How does a small protein grip a surface where greasy side chains lie beside long, positively charged ones? The site on this target, a bacterial SnoaL-like domain-containing protein, mixes largely nonpolar loops with a helical stretch bearing arginine and lysine. A binder has to cover the oily parts without stranding charges away from water.

The target sequence is: MNTQQKNLDVVRRYLASIGQGDQEATLSFFADDVVQEEFPNRLMPQGATRDLEAIREGGRRGAKVMAAQRYEVLNAMASGEQVAVEVVWVGTLAVPFGSIPVGGEMRARFAIFVTLRDGKIVRQHNYDCFDP

The starting design, a helical minibinder of 93 residues, is: SEEVAKRALDFLKDFIDTDIDNLGELKFLVGAFIFAYEYYKNGAKEAKEIIRKGLEKYLKVREEMIEEKGENLGFDEEDLEELKRMLEEVKKS

In silico complex, binder last:
């Protein structure tokens, strides 16, 4: 496989690992010096910038509020060291949220831009469009 | 249900012991407090201190985030009033 095909495979496996709830596998996709940036959205009005430790903590705490997560990749593109994916995200609640009961679903469309170095994610930009 | 309440208590215990740096997580706590408080009212004595500590921390962290990041951060003022009432009830008993 060429580098772009390898990078696409990495990002698909990364997203799948989140849906499987395998936090150790998920963290293994990141370089030690990763910067993950979530831009402002309905759930995170100020956005967030995360290093590896913050990603670890966010994943651990996310698993307490989500009983399950699923990513459906709609589009995936690679150019140079970058991969861009468009996904449907569905989260099943482990605790109530607003009018949504436990077991109810939250849904979003995400655009995710990932930069890789030697098969590891060094930069990630998330544009999270949560459904109303 | 008792299962939902116990999961809510586990989430609150984690919140008490962990630093919070995002607004999304604070919004998820409201549901957890509601179910934990119902569990406490139904006789679960162990929930009392978890709810008290959690609510005191939530109010403190919420105020700190508003001061640091500005107003209009999407907090629901009706939820705030309900949580303050819960805290007062838990402190009385």
């Amino acid at each position: 496989m060429n580098t772009q095909q390898k990078n696409l495979d990495v990002v698909r496996r990364y997203l799948a690992s989140i849906g499987q709830g395998d936090q150790e596998a998920t963290l293994s996709f990141f370089a030690d010096d990763v910067v993950q940036e979530e831009f402002p959205n309905r759930l995170m009005p100020q956005g967030a910038t995360r290093d590896l430790e913050a990603i670890r903590e966010g994943g651990r705490r996310g698993a307490k509020v989500m009983a399950a997560q699923r990513y459906e990749v709609l589009n995936a593109m690679a150019s140079g060291e970058q991969v861009a994916v468009e996904v449907v995200w569905v989260g099943t609640l482990a605790v109530p949220f607003g009018s949504i009961p436990v077991g109810g679903e939250m849904r979003a469309r995400f655009a995710i831009f990932v930069t890789l170095r030697d098969g590891k994610i060094v930069r990630q930009h998330n544009y999270d469009c949560f459904d109303p | 249900s008792e299962e939902v309440a116990k999961r809510a208590l586990d989430f609150l215990k984690d919140f008490i012991d962990t630093d919070i740096d995002n607004l999304g997580e604070l919004k998820f706590l409201v549901g957890a407090f509601i179910f934990a408080y119902e569990y406490y009212k139904n006789g679960a004595k162990e929930a009392k201190e978890i709810i008290r500590k959690g609510l005191e921390k939530y109010l403190k962290v919420r105020e700190e985030m508003i001061e640091e990041k500005g107003e209009n951060l999407g907090f629901d003022e009706e939820d705030l009033e309900e949580l303050k009432r819960m805290l007062e009830e838990v402190k009385k008993s």

All structures and outcomes here come from computation, with nothing measured in the laboratory. Each variant is made from the best design so far, the incumbent, and compared with it. Edited residues always belong to the binder.

What happens when D14Y, F28L and L73N are combined? D14, in helix 1, forms a salt bridge with target R60 and rests against K64. F28, in helix 2, nestles among target L43, V65, M66, L93, F97 and M106, while loop residue L73 grazes target P45 and Q46. The variant is predicted to bind worse, and its placement on the target is uncertain. Losing a charge pair may contribute, but the three edits cannot be separated.

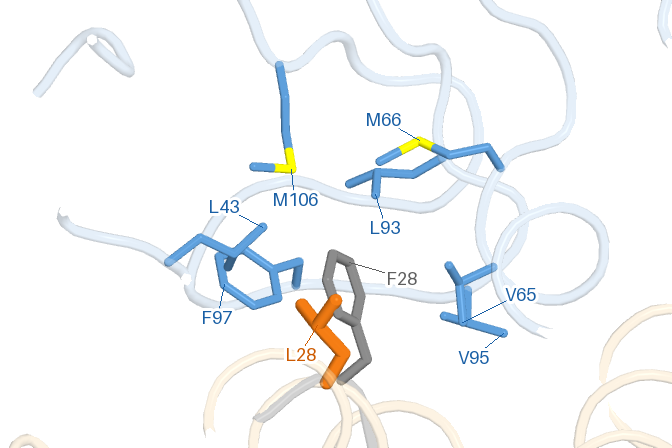
F28L overlaid on the incumbent's pose near target L43, V65 and F97, with the old side chain gray, the new one orange and target residues blue. In every panel, a dashed line is a polar contact in that particular model; some don't hold up in repeat predictions, and the text doesn't count them.

What does E25R do, given that this helix 2 glutamate lies against target R61 and forms a salt bridge with it? Predicted affinity decreases, and no reliable bound arrangement emerges. The likely reason is that an attraction has become a repulsion between two arginines.

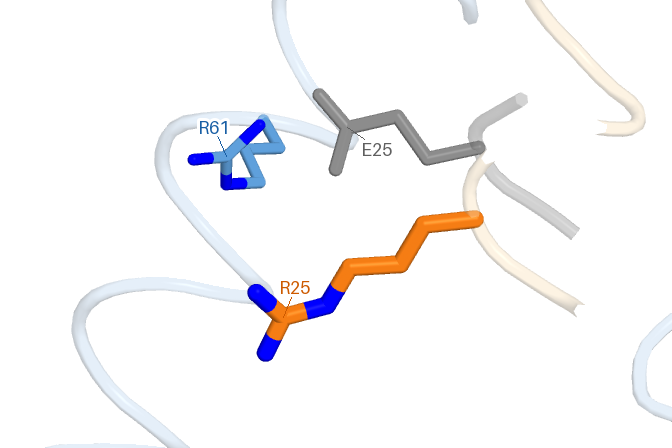
E25R beside target R61.

How do D21T, G31S and K69N fare? Loop residue D21 has no lasting partner, G31 in helix 2 skims target P96, and K69 in helix 3 leans on target Q46 and hydrogen-bonds to it through the binder backbone. The trio underperforms in silico. With no trustworthy model of the complex, the cause stays open.

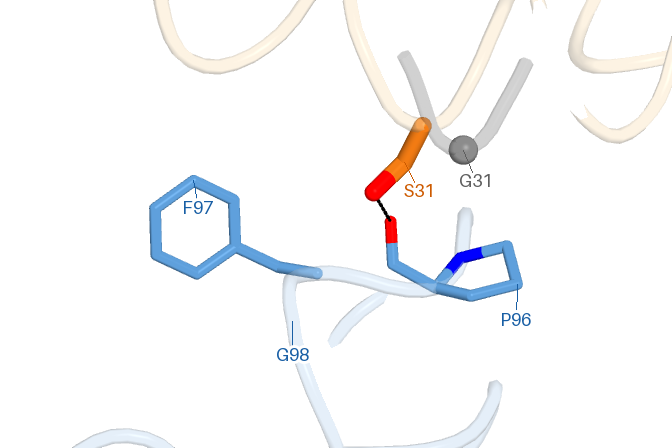
G31S near target P96, F97 and G98.

What about D19E with G31M? The backbone of loop residue D19 hydrogen-bonds to target R61, and G31 lies at the edge of target P96. The pair is predicted to be damaging, so the starting design remains the incumbent. The binding geometry is unresolved, though methionine might crowd the target loop.

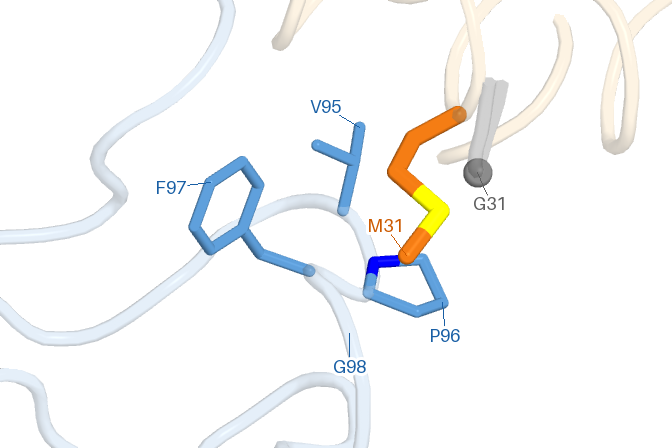
G31M alongside target V95, P96 and F97.

What follows from editing two phenylalanines, with F11Y and F35V? F11 in helix 1 lies against target K64 and V65, and F35 in helix 2 meets target P96. Predicted affinity increases greatly, and this variant becomes the incumbent. Y11 and V35 keep the same partners, so the contacts do not explain the gain. A hydroxyl may suit the neighborhood of a lysine, or valine may fit more easily against proline, but neither edit can take the credit alone.

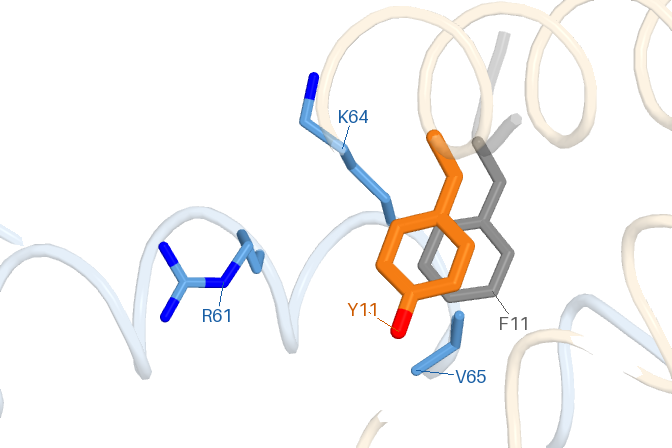
F11Y with target R61, K64 and V65.

How does the new incumbent respond to G31I, where the glycine only brushes target V95 and P96? It is predicted to bind far worse, with no dependable placement. Glycine probably lets helix 2 approach the target loop more closely than a branched side chain allows. A position with little contact may still have no room to spare.

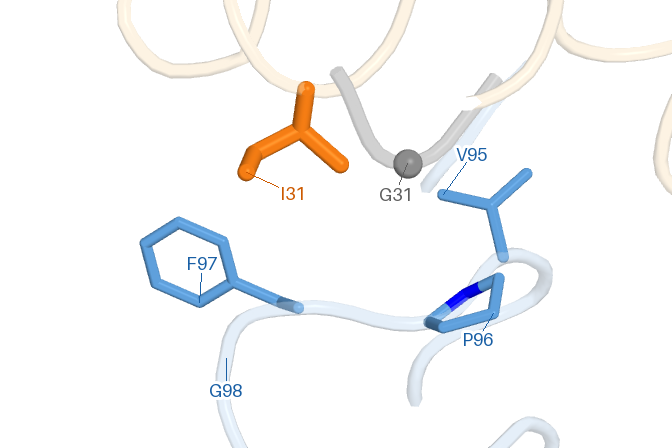
G31I next to target V95, P96 and F97.

Where do Y11L, T18S and F28D lead? Y11 contacts target K64 and V65, loop residue T18 lightly touches target R60 and R61, and F28 sits in the target's nonpolar cluster around V65 and F97. Together they are predicted to be severely damaging, and the complex cannot be modelled with confidence. Aspartate is a plausible culprit, since burying a charge among oily groups is costly, although its effect is not isolated.

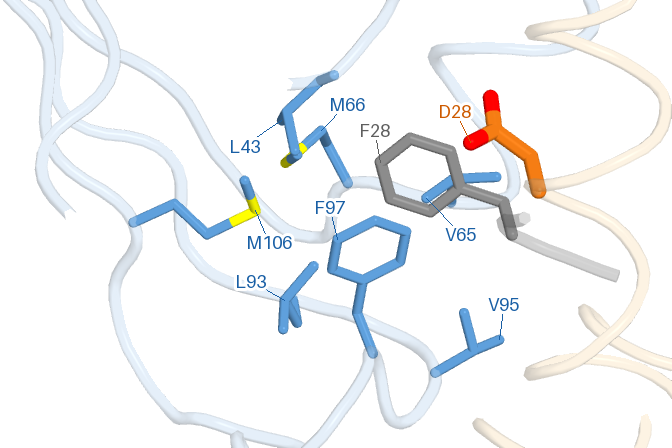
F28D among target L43, V65, M66 and F97.

What is the effect of E25R, A32Q and K69R? E25 pairs with target R61, A32 in helix 2 just reaches target V95, and K69 rests on target Q46. Predicted affinity decreases sharply, leaving no clear binding mode. This agrees with the earlier charge reversal at position 25, though the other edits may add to the cost.

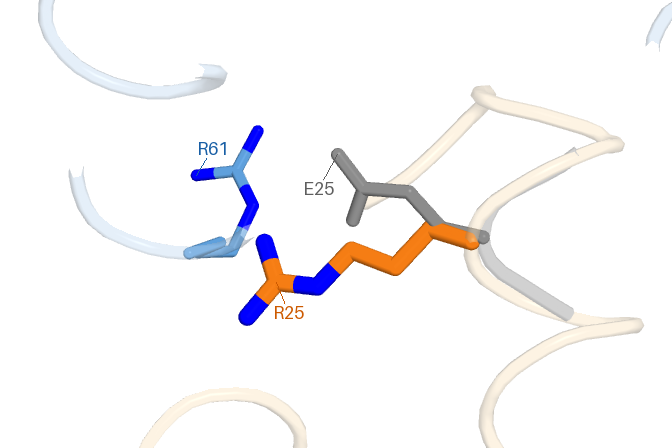
E25R overlaid on the incumbent's pose, beside target R61.

How does helix 2 take K27R and G31P? K27 lies along target F97, and G31 faintly contacts target V95 and P96. The variant underperforms by a wide margin in silico. R27 now meets target L43, and P31 meets target F97. Elsewhere, binder E25 gains a salt bridge to target R50, binder F28 trades target L43 for L93, and binder N22 and L23 let go of target M44 and P45. Proline, which lacks the backbone hydrogen that a helix uses for bonding, may distort the helix and shift the interface.

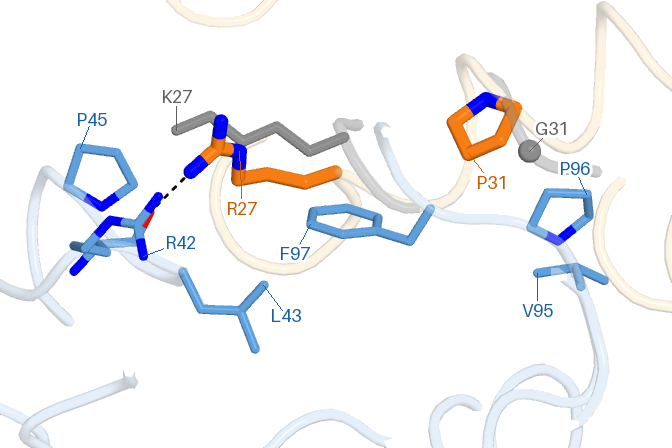
K27R and G31P with target L43, V95, P96 and F97.

What if K27M is paired with F28Y? Both original residues touch target F97, and F28 also reaches target L43, V65, M66 and M106. This variant is predicted to bind worse. M27 adds contacts with target L43 and P45, while Y28 loses target L43 and M106. The tyrosine hydroxyl may be awkward in such nonpolar surroundings, but the methionine could also be responsible.

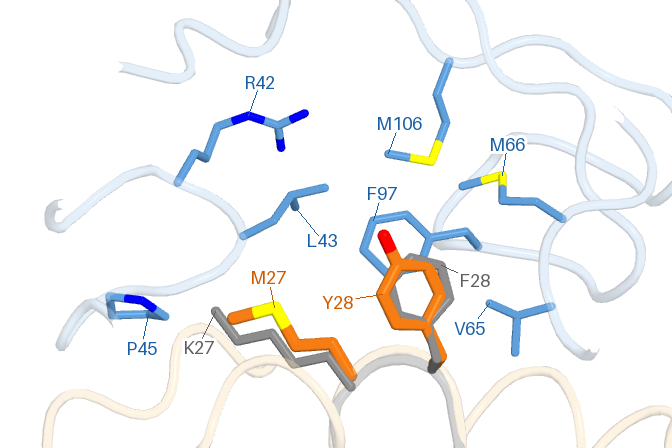
F28Y and K27M near target L43, P45, V65 and F97.

What comes of E25L and F28V, which replace the partner of target R61 and the ring in the nonpolar cluster? The combination is predicted to be highly damaging, and no credible docked structure results. Leucine cannot form the salt bridge, and valine is short and a poor helix former, so both may contribute.

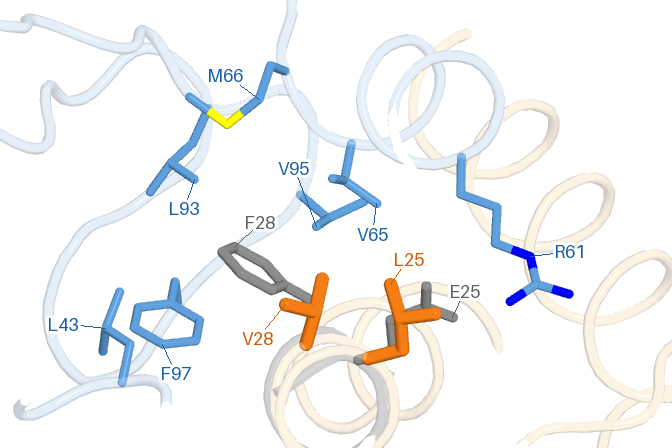
F28V and E25L with target R61, V65, M66 and F97.

What does F28M do by itself, putting a flexible chain where the ring meets that same cluster? Predicted affinity decreases. M28 retains only target V65 and F97, although helix 1 gains contacts, including a hydrogen bond from binder R7 to the backbone of target A63 and a salt bridge from binder D14 to target K64. Methionine may pay more for being held still than its packing returns.

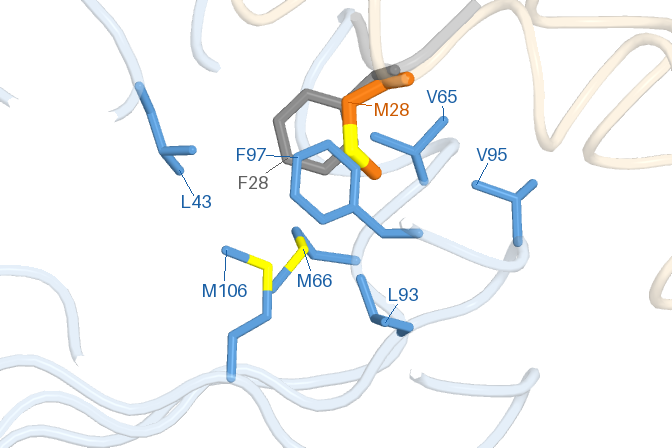
F28M amid target L43, V65, F97 and M106.

How does A8V compare, at a helix 1 alanine in marginal contact with target V95? It underperforms the incumbent in silico. V8 makes only glancing contact with target A94 and V95, and binder D14 stops resting against target K64. The branched side chain may nudge the helix without burying much surface in exchange.

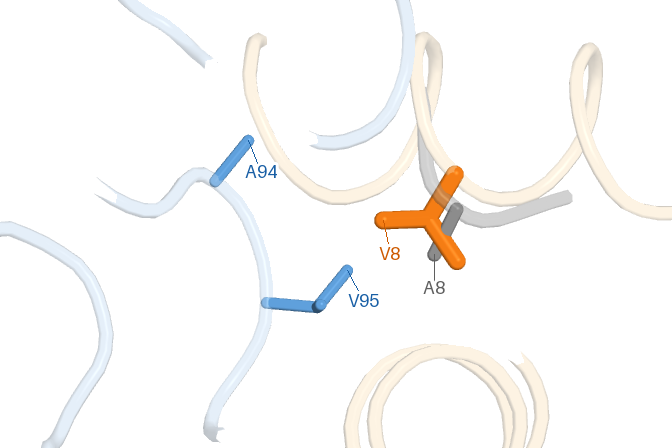
A8V beside target A94 and V95.

What happens with L23S, where the leucine at the start of helix 2 presses on target P45? The edit is predicted to be advantageous and is carried forward. S23 only skirts target M44 and P45, but binder K27 gains a hydrogen bond to the backbone of target L43. Binder K69 also exchanges its packing against target Q46 for a hydrogen bond from its own backbone. A smaller residue probably lets these neighbors settle against the target loop.

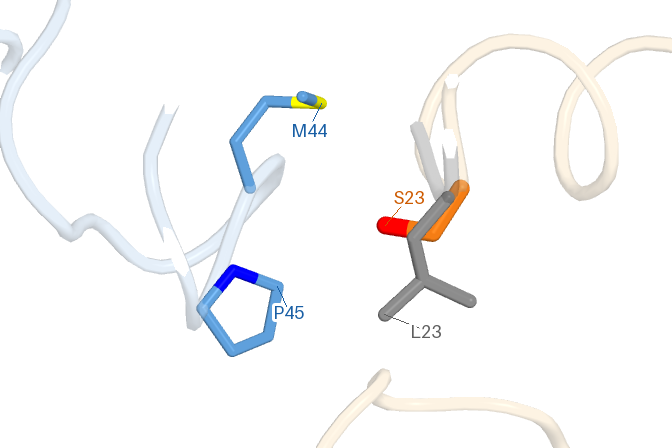
L23S near target M44 and P45.

How do Y11I, K69Y and N72D change matters? Y11 sits against target K64 and V65, while K69 and loop residue N72 both hydrogen-bond to target Q46 through their backbones. The variant outperforms the incumbent in silico and replaces it. I11 keeps the same partners, Y69 lies against target Q46, and D72 grazes target P45. The backbones of binder D21 and S23 now bond to target Q46, and binder R7 bonds to the backbone of target K64. These bonds may outweigh what is lost, which includes packing by binder T18 and L73, but no single edit can be credited.

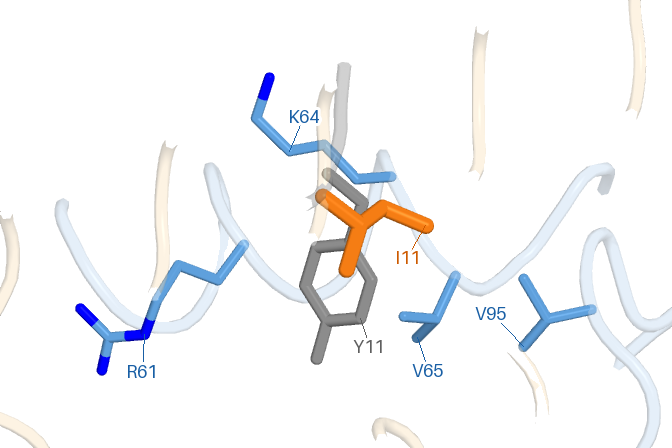
Y11I with target R61, K64, V65 and V95.

What does a negative charge do in N22D, at a loop residue that leans on target M44? The edit is predicted to be tolerated, with essentially no change, and the incumbent keeps N22. D22 holds the M44 contact and adds a salt bridge to target R50, but the backbone bond from binder S23 to target Q46 disappears. The gain and the loss plausibly cancel.

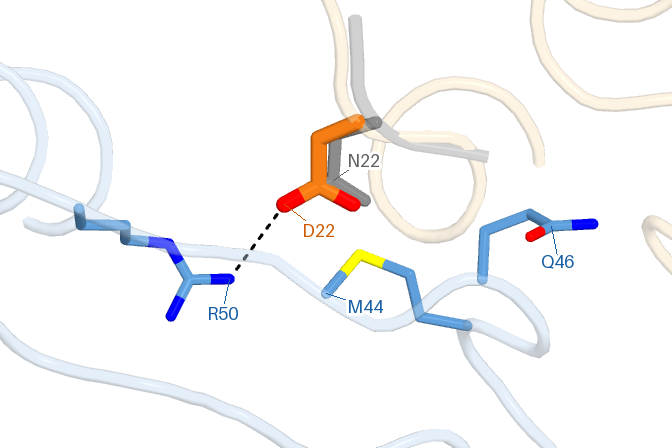
N22D alongside target M44, Q46 and R50.

What results from I11E, D14L and F28V? I11 contacts target K64 and V65, D14 pairs with target R60 and touches K64, and F28 spans the nonpolar cluster. The variant is predicted to bind much worse, and its position on the target is undetermined. It puts a charge beside target V65, removes a salt bridge and shrinks a central side chain, any of which could matter.

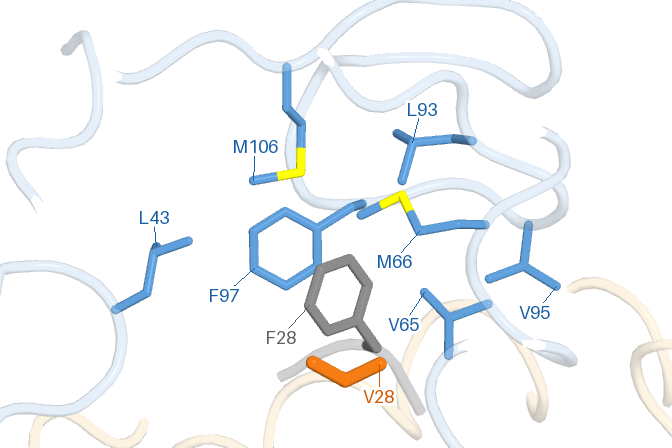
F28V among target L43, V65, L93 and F97.

And F28L alone, where the ring touches target L43, V65, M66, L93, F97 and M106? Predicted affinity is about the same, so the incumbent stays. L28 keeps only the contact with target F97, and the contacts do not explain why that costs so little. Leucine may supply enough nonpolar bulk while being less flexible than methionine. It would therefore be unsafe to blame F28L for the outcome of the first variant.

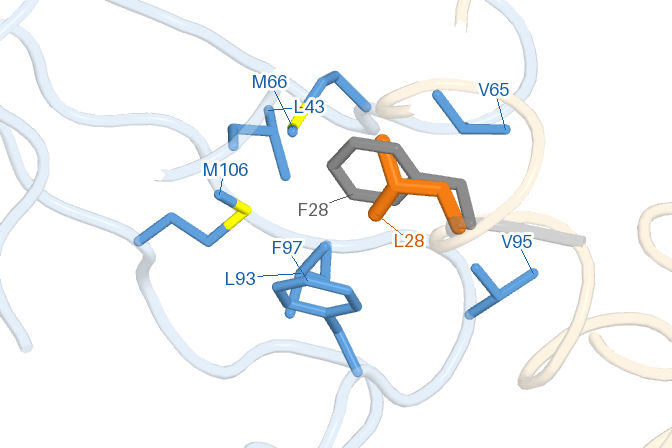
F28L with target V65, M66, L93 and F97.

How do R7E and F28Y behave together? R7 in helix 1 bonds to the backbone of target K64 and lies against target A94, while F28 occupies the cluster. Predicted affinity decreases steeply. E7 scarcely reaches target K64, and Y28 keeps only target V65, M66 and F97. Binder D21 loses its bond to target Q46, and binder E25 and K27 no longer rest on target R61 and F97, respectively. Losing the arginine's hydrogen bond and adding a hydroxyl to the cluster may jointly unsettle the interface.

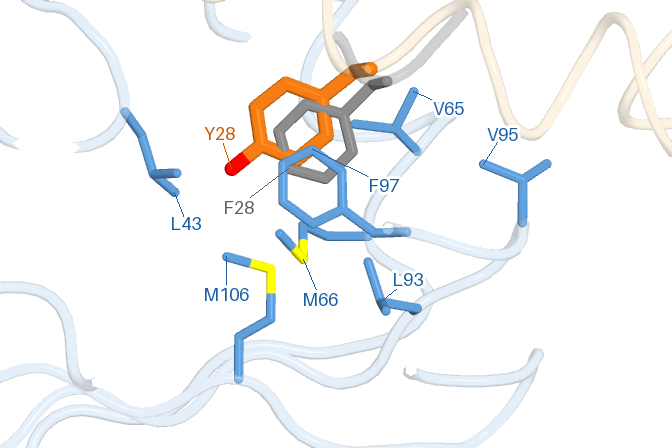
F28Y near target L43, V65, M66 and F97.

The best design overall carries F11I, L23S, F35V, K69Y and N72D relative to the start. It is predicted to bind far better than the starting design, and its interface is modelled with confidence.

Its sequence is: SEEVAKRALDILKDFIDTDIDNSGELKFLVGAFIVAYEYYKNGAKEAKEIIRKGLEKYLKVREEMIEEYGEDLGFDEEDLEELKRMLEEVKKS

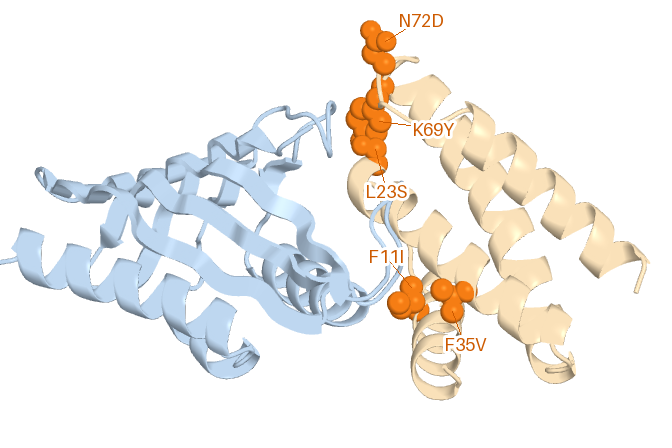
The whole final complex, with the target pale blue, the binder pale orange and the side chains that differ from the start as orange spheres.

Against this target, the predictions favor a nonpolar center flanked by acidic side chains. Binder position 28 faces the target cluster around V65 and F97 and suits phenylalanine, with leucine tolerated. Methionine is predicted to bind worse there, as is every combination containing valine, tyrosine or aspartate. Binder E25, D14 and D10 pair with target R61, R60 and K64, respectively, and the case for an acid is clearest at position 25. Position 11 accommodates isoleucine or tyrosine against target K64 and V65, and valine serves at position 35 against target P96, though these choices are only seen alongside other edits.

At the rim, the predictions favor a small serine at position 23 and hydrogen bonds, from binder D21 and S23 to target Q46 and from binder R7 and K27 to the target backbone, with binder Y69 resting on target Q46. They argue against a positive charge at position 25, extra bulk at position 8 and replacing the glycine at position 31, where the target loop appears to leave little space.